Engineer: The target is the ESAT-6-like protein EsxK from Mycobacteriaceae.

Target sequence: MASRFMTDPHAMRDMAGRFEVHAQTVEDEARRMWASAQNISGAGWSGMAEATSLDTMAQMNQAFRNIVNMLHGVRDGLVRDANNYEQQEQASQQILSS

Starting minibinder: MSWKDFMKFLIKRQIKLLESGEADLEEVAIFLSAMVKEFESPKKNEEFTEEDKEYIKKAKKIVDKIDDMDKEEALERLKKLVEQ

Folding the sequences together gives this model.
Amino acid sequence: MASRFMTDPHAMRDMAGRFEVHAQTVEDEARRMWASAQNISGAGWSGMAEATSLDTMAQMNQAFRNIVNMLHGVRDGLVRDANNYEQQEQASQQILSS
Amino acid sequence: MSWKDFMKFLIKRQIKLLESGEADLEEVAIFLSAMVKEFESPKKNEEFTEEDKEYIKKAKKIVDKIDDMDKEEALERLKKLVEQ
Repeated sequence: MASRFMTDPHAMRDMAGRFEVHAQTVEDEARRMWASAQNISGAGWSGMAEATSLDTMAQMNQAFRNIVNMLHGVRDGLVRDANNYEQQEQASQQILSS
Repeated sequence: MSWKDFMKFLIKRQIKLLESGEADLEEVAIFLSAMVKEFESPKKNEEFTEEDKEYIKKAKKIVDKIDDMDKEEALERLKKLVEQ
């Protein structure tokens, strides 16, 4: 995995795409959780919304968004690394073939 | 809901994704690493109880070693964590 990851820009981009899907899936579930808690006080989440203040729920939502933003950073870094690796390979091939 | 309970919710979702095959272990590991980084930030230490902080430490120990685990070991450790 690590060796393939370090030397295969297609694998890097594929991993970036999987992180994007992963983050979106968890974000969709979290959005449903927060919407349910806001609309049905004391319902849904085994008393979770009933026991949690709206201010605390907003802080937890912000913490979740910070986590998702870190995943987006990993995704972007993987794409950037893949692009940089391809440029280095092209430059090396040009030098060797000239 | 406590910050510990919220952390458990996030971990339980990752367990489900790993079990279903919707996410592989590397994806789950990176999500959990991001989660630990968020909950270890200095601002969070002002909001957390001692129980919350202890739970973050337990989660971090698993996350720090998760690259050395296979899927079955990771699931076992994460499931035990959410039961606490």

Analyst: Every structure and binding outcome we discuss is computed, not measured.

Engineer: The first design combines W3L and E47Y. Binder W3 rests against target Q59, M60 and A63, while loop residue E47 grazes Q59. Does the pair weaken or strengthen the grip?

Analyst: It weakens the predicted grip greatly, so we keep the start as our baseline. Neither new residue can be placed reliably. Leucine may be too small to replace tryptophan, but tyrosine could share the blame.

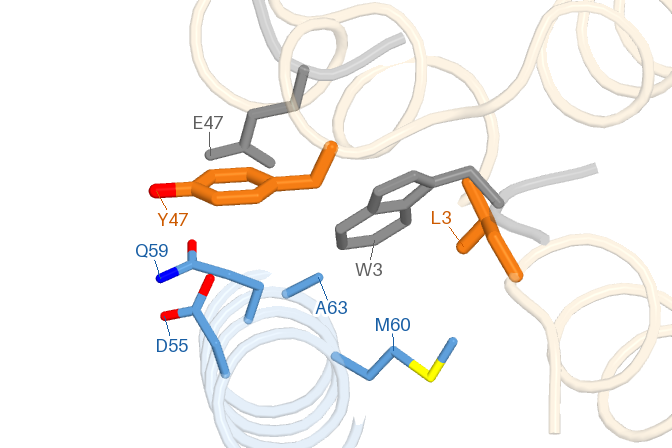
W3L and E47Y near target D55, Q59, M60 and A63, with old side chains gray, new ones orange and target residues blue. Here and below, any dashes link polar atoms that lie close in one sampled model; the text counts only contacts that most of the models share.

Engineer: Binder F9, in helix 1, touches target M33. If we make F9M with the loop mutation E47H, do we lose affinity?

Analyst: No, predicted affinity is kept, and the baseline stays. Flexible M9 reaches target W45 as well as M33, while H47 still only grazes Q59.

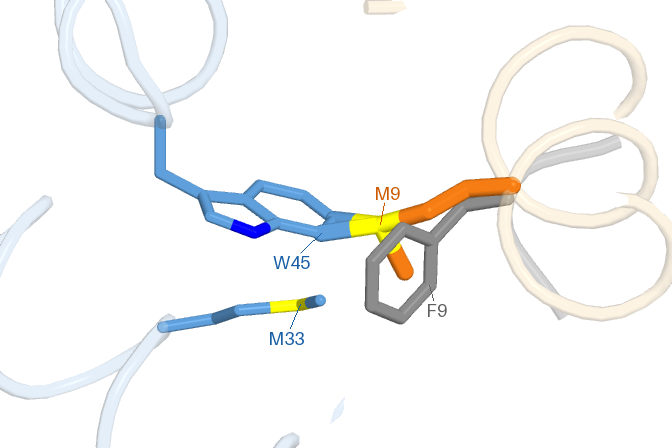
F9M beside target M33 and W45.

Engineer: In helix 2, E27 meets target R18, F19 and H22. Binder E38 lies against A63, N66 and I67, hydrogen-bonding to N66. Should I expect E27D with E38I to leave binding intact, or change it?

Analyst: Expect a change for the worse. D27 keeps its neighbors, with a salt bridge to R18. I38 adds target M70, and the binder's loop engages Q59, but the N66 hydrogen bond disappears, which may explain the decline.

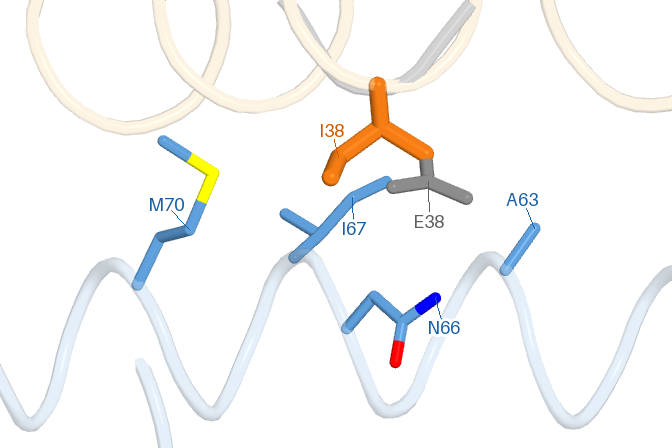
E38I among target A63, N66, I67 and M70.

Engineer: W3V replaces the tryptophan over target Q59, M60 and A63, and Q14H replaces a hydrogen-bond partner of target H22. Is the grip weaker or stronger?

Analyst: Weaker in the prediction, with no dependable binding arrangement. Both designs that shrink W3 suffer, suggesting its broad ring matters, though neither isolates it.

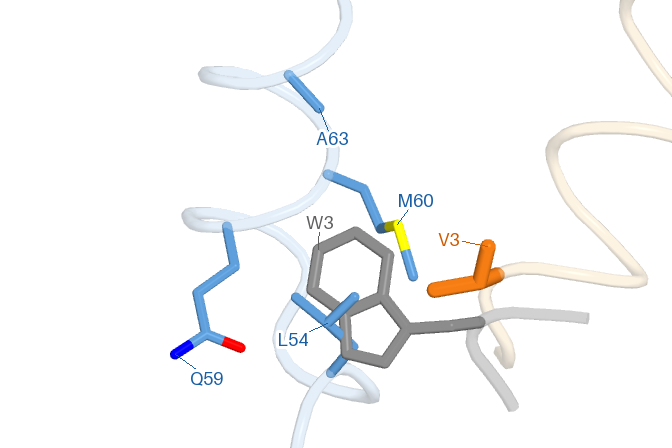
W3V near target L54, Q59, M60 and A63.

Engineer: Binder R13 touches target E29, and E38 bonds to target N66. Do R13K and E38M cost affinity?

Analyst: Yes, computed affinity falls. K13 forms a salt bridge with E29, but M38 trades N66 for target M70, which binder K37 stops touching. Losing the polar partner of N66 is again a plausible cause.

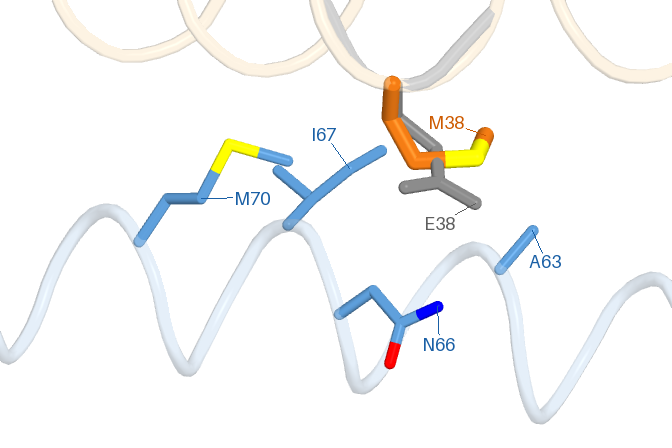
E38M with target A63, N66, I67 and M70.

Engineer: Binder Q14 and L17 both contact target H22. Would Q14D with L17F leave binding intact?

Analyst: Intact, as modelled. D14 preserves the hydrogen bond, and the larger F17 extends to target T25 and V26 without evident benefit. Neither is retained.

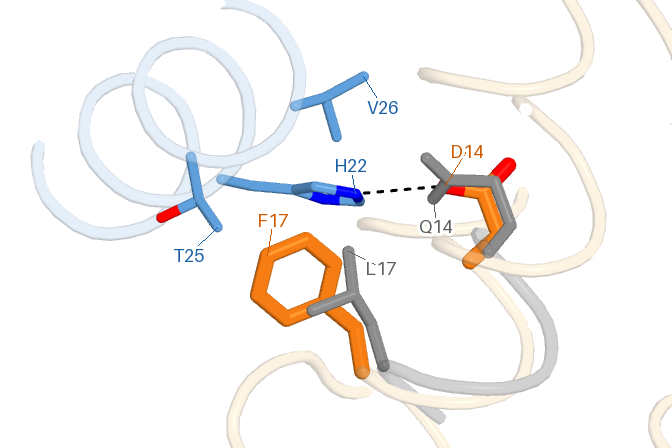
L17F and Q14D beside target H22, T25 and V26.

Engineer: In helix 2, I30 touches target F19 and V74, and A34 touches M70. Do I30W and A34F loosen or tighten the grip?

Analyst: Neither, the predicted grip is essentially unchanged. W30 keeps both partners and F34 adds target L71 and V74, while binder L17 loses H22. This hydrophobic patch seems to accept bulk without rewarding it here.

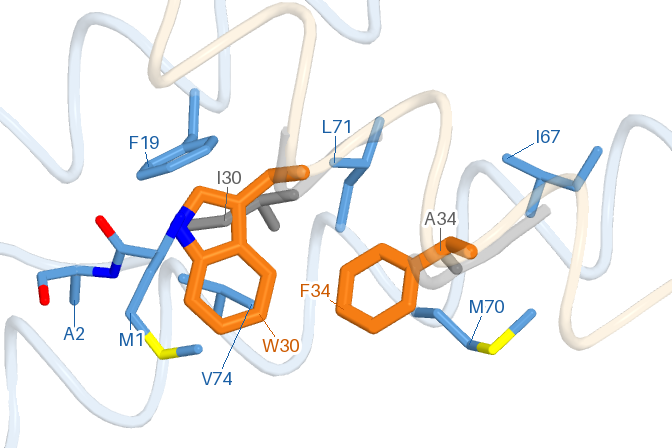
I30W and A34F near target M1, A2, F19, I67, M70, L71 and V74.

Engineer: Binder F6 nestles against target M33, W34 and M60, and R13 against E29. If we make F6W and R13M, does affinity drop?

Analyst: No, it is predicted to hold. W6 adds target F64 and a hydrogen bond to the M60 backbone, while M13 still touches E29. The extra contacts bring no clear gain, so the start remains the baseline.

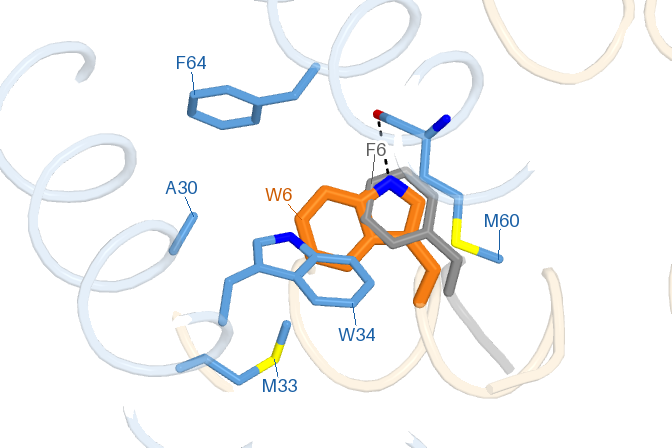
F6W among target A30, M33, W34, M60 and F64.

Engineer: Should I expect Q14E, at the hydrogen bond to target H22, and A34L, against target M70, to change binding?

Analyst: Yes, for the better in the prediction, and this becomes the baseline. E14 keeps the bond and also leans against H22. L34 reaches target L71, which binder F31 relinquishes. Leucine may fill that nonpolar surface better than alanine, but either mutation could be responsible.

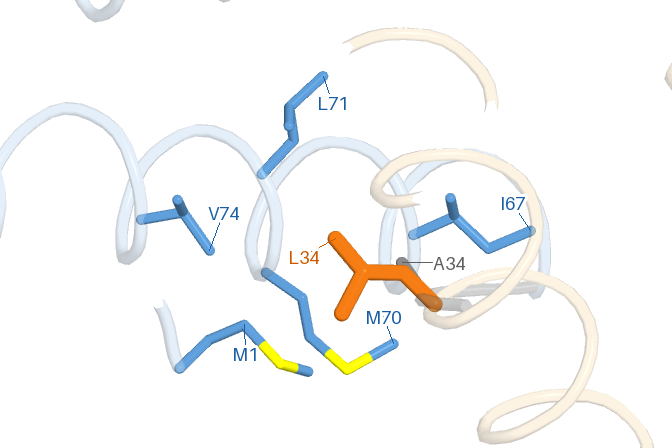
A34L near target M1, I67, M70, L71 and V74.

Engineer: Binder K37 touches target M70, and loop residue K44 skims Q59 and A63. Do K37V and K44W weaken or strengthen the hold?

Analyst: Neither, the modelled hold matches the baseline, which stays. V37 keeps M70, and W44 settles against Q59 and A63, perhaps too peripherally to matter.

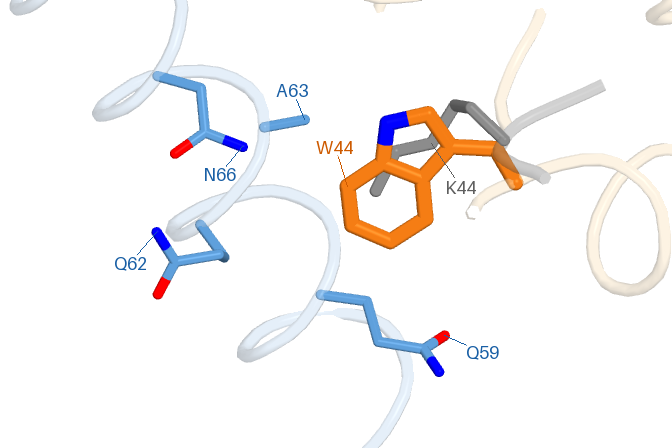
K44W beside target Q59, Q62, A63 and N66.

Engineer: Binder I30 now contacts target F19, and L34 contacts M70 and L71. Do we lose affinity with I30Q and L34I?

Analyst: No, computed affinity is kept, as is the baseline. Q30 adds target V74 and I34 adds I67, while binder E27 loses its salt bridge to R18. Position 30 apparently tolerates a polar side chain.

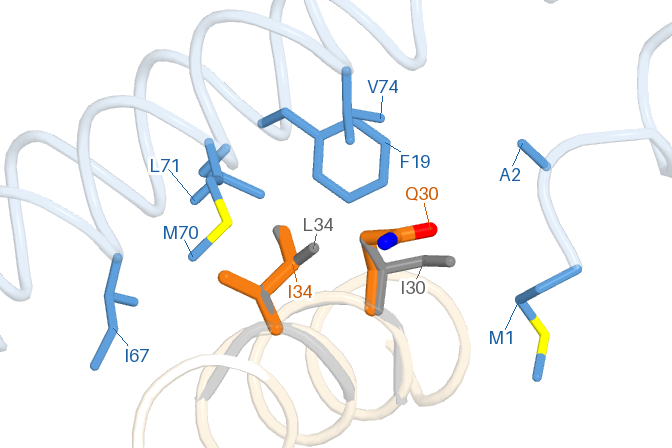
L34I and I30Q near target M1, A2, F19, I67, M70, L71 and V74.

Engineer: In helix 2, E26 only brushes target M15, and P42 has no lasting contact. Will E26F with P42Q leave binding intact, or change it?

Analyst: Predicted binding improves, and both join the baseline. F26 gathers target M1, A2, F5, M15 and F19, whereas Q42 hardly reaches A63. Binder E47 gains a hydrogen bond to target T56 but approaches like-charged D55, and binder R13 loses a salt bridge to E29. Burying an aromatic ring among nonpolar residues is the likeliest benefit, though removing proline could also help the helix.

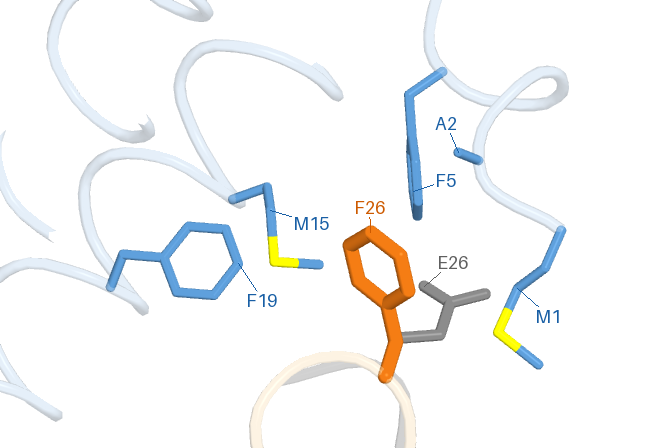
E26F among target M1, A2, F5, M15 and F19.

Engineer: Binder S2 grazes target M60, and L10 meets F64. Do S2I and L10I weaken or strengthen the grip?

Analyst: Neither, by prediction, so we keep the baseline. I2 contacts target M48, T52 and M60, and I10 retains F64. Binder W3 loses A63 and F9 loses A30, possibly offsetting the gains.

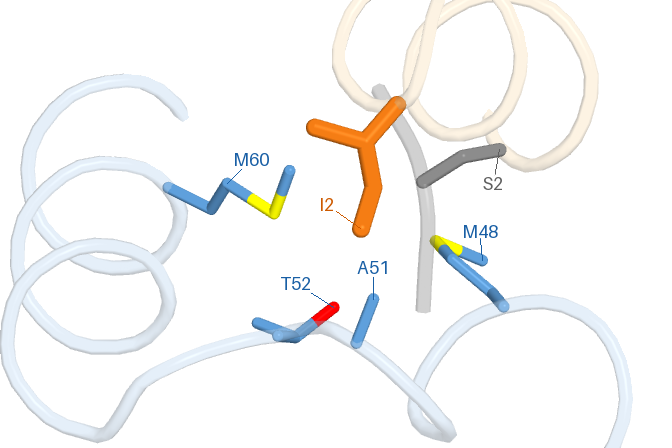
S2I beside target M48, A51, T52 and M60.

Engineer: Binder R13 lies against target E29, and I30 against F19. If we make R13V and I30T, do we lose affinity?

Analyst: No, we gain predicted affinity, and both carry forward. V13 still touches E29, which now forms a salt bridge with binder K16. T30 contacts target F19 and V74. The smaller valine may make room for lysine's pairing, but its effect cannot be separated from threonine's.

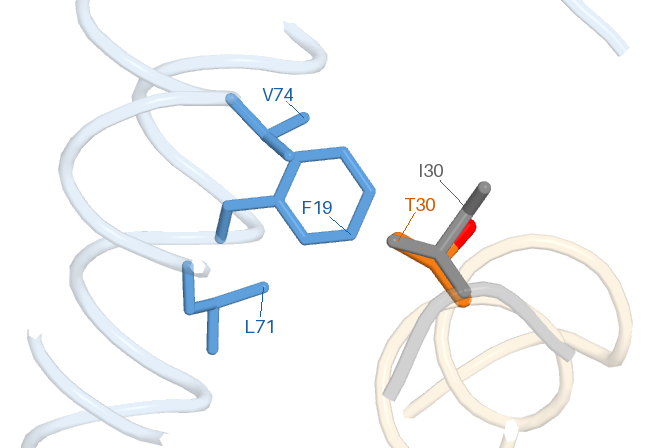
I30T with target F19, L71 and V74.

Engineer: Binder M1 now touches target M33, W34, M48 and M60, with a backbone hydrogen bond to T52. Binder E27 meets F19 and forms a salt bridge with R18. Should M1S with E27I change binding?

Analyst: Expect it to stay intact, with no new baseline. S1 has no stable contact, while I27 gives up the bridge and lies against target M15, R18, F19 and H22. Its hydrophobic contact may compensate for the losses.

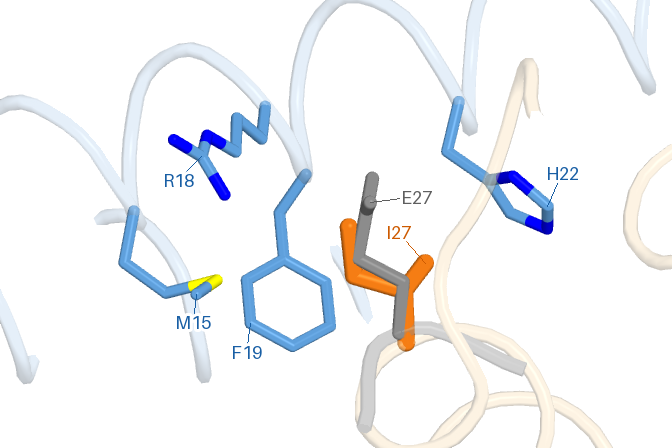
E27I among target M15, R18, F19 and H22.

Engineer: Binder D5 has no persistent partner, and F31 sits against target H22, V26 and I67. Do D5E and F31Y loosen or tighten the grip?

Analyst: Neither, the computed grip is about the same, and the baseline stands. E5 remains unengaged and Y31 keeps the same neighbors, so its hydroxyl seems tolerated.

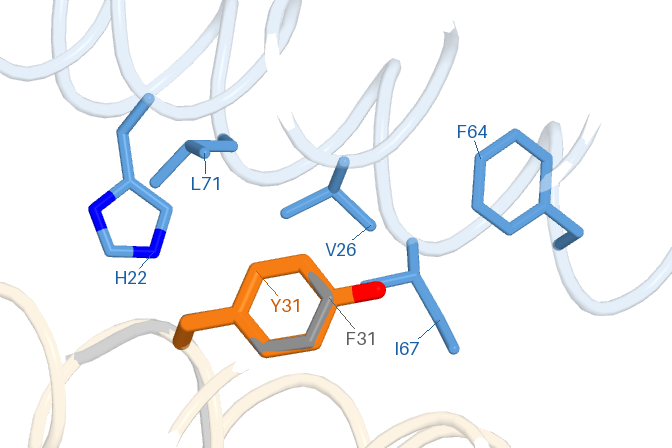
F31Y near target H22, V26, F64, I67 and L71.

Engineer: Which design is best overall?

Analyst: The one carrying R13V, Q14E, E26F, I30T, A34L and P42Q. It is predicted to bind far better than the start, with a confidently modelled interface.

Final sequence: MSWKDFMKFLIKVEIKLLESGEADLFEVATFLSLMVKEFESQKKNEEFTEEDKEYIKKAKKIVDKIDDMDKEEALERLKKLVEQ

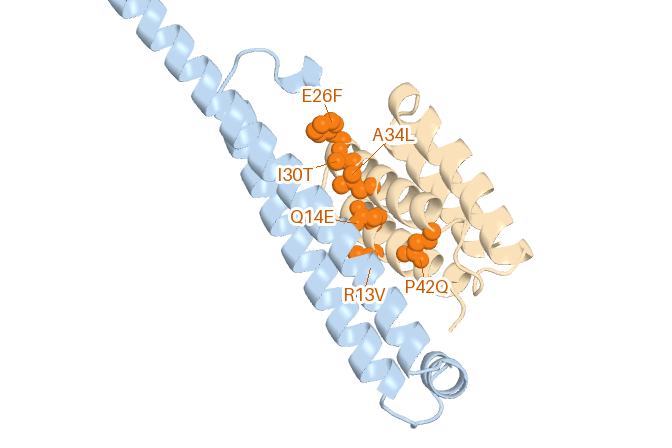
The final complex, with the target pale blue, the binder pale orange and side chains that differ from the start as orange spheres.

Engineer: What does this target want from a binder?

Analyst: The predictions favor hydrophobic coverage from both helices. Binder W3, F6, F9 and L10 cover the region around target M33, M60 and F64, while F31, L34 and M35 cover I67, M70 and L71. An aromatic at binder position 26 appears to suit target F5, M15 and F19, and small threonine suffices at 30.

Around that core, they favor polar partners: binder E14 for target H22, K16 for E29, D24 for R18, and E38 for N66. They argue against shrinking W3 or making E38 hydrophobic, and added bulk often brings nothing. Because the mutations come in pairs, each single-position preference remains an inference.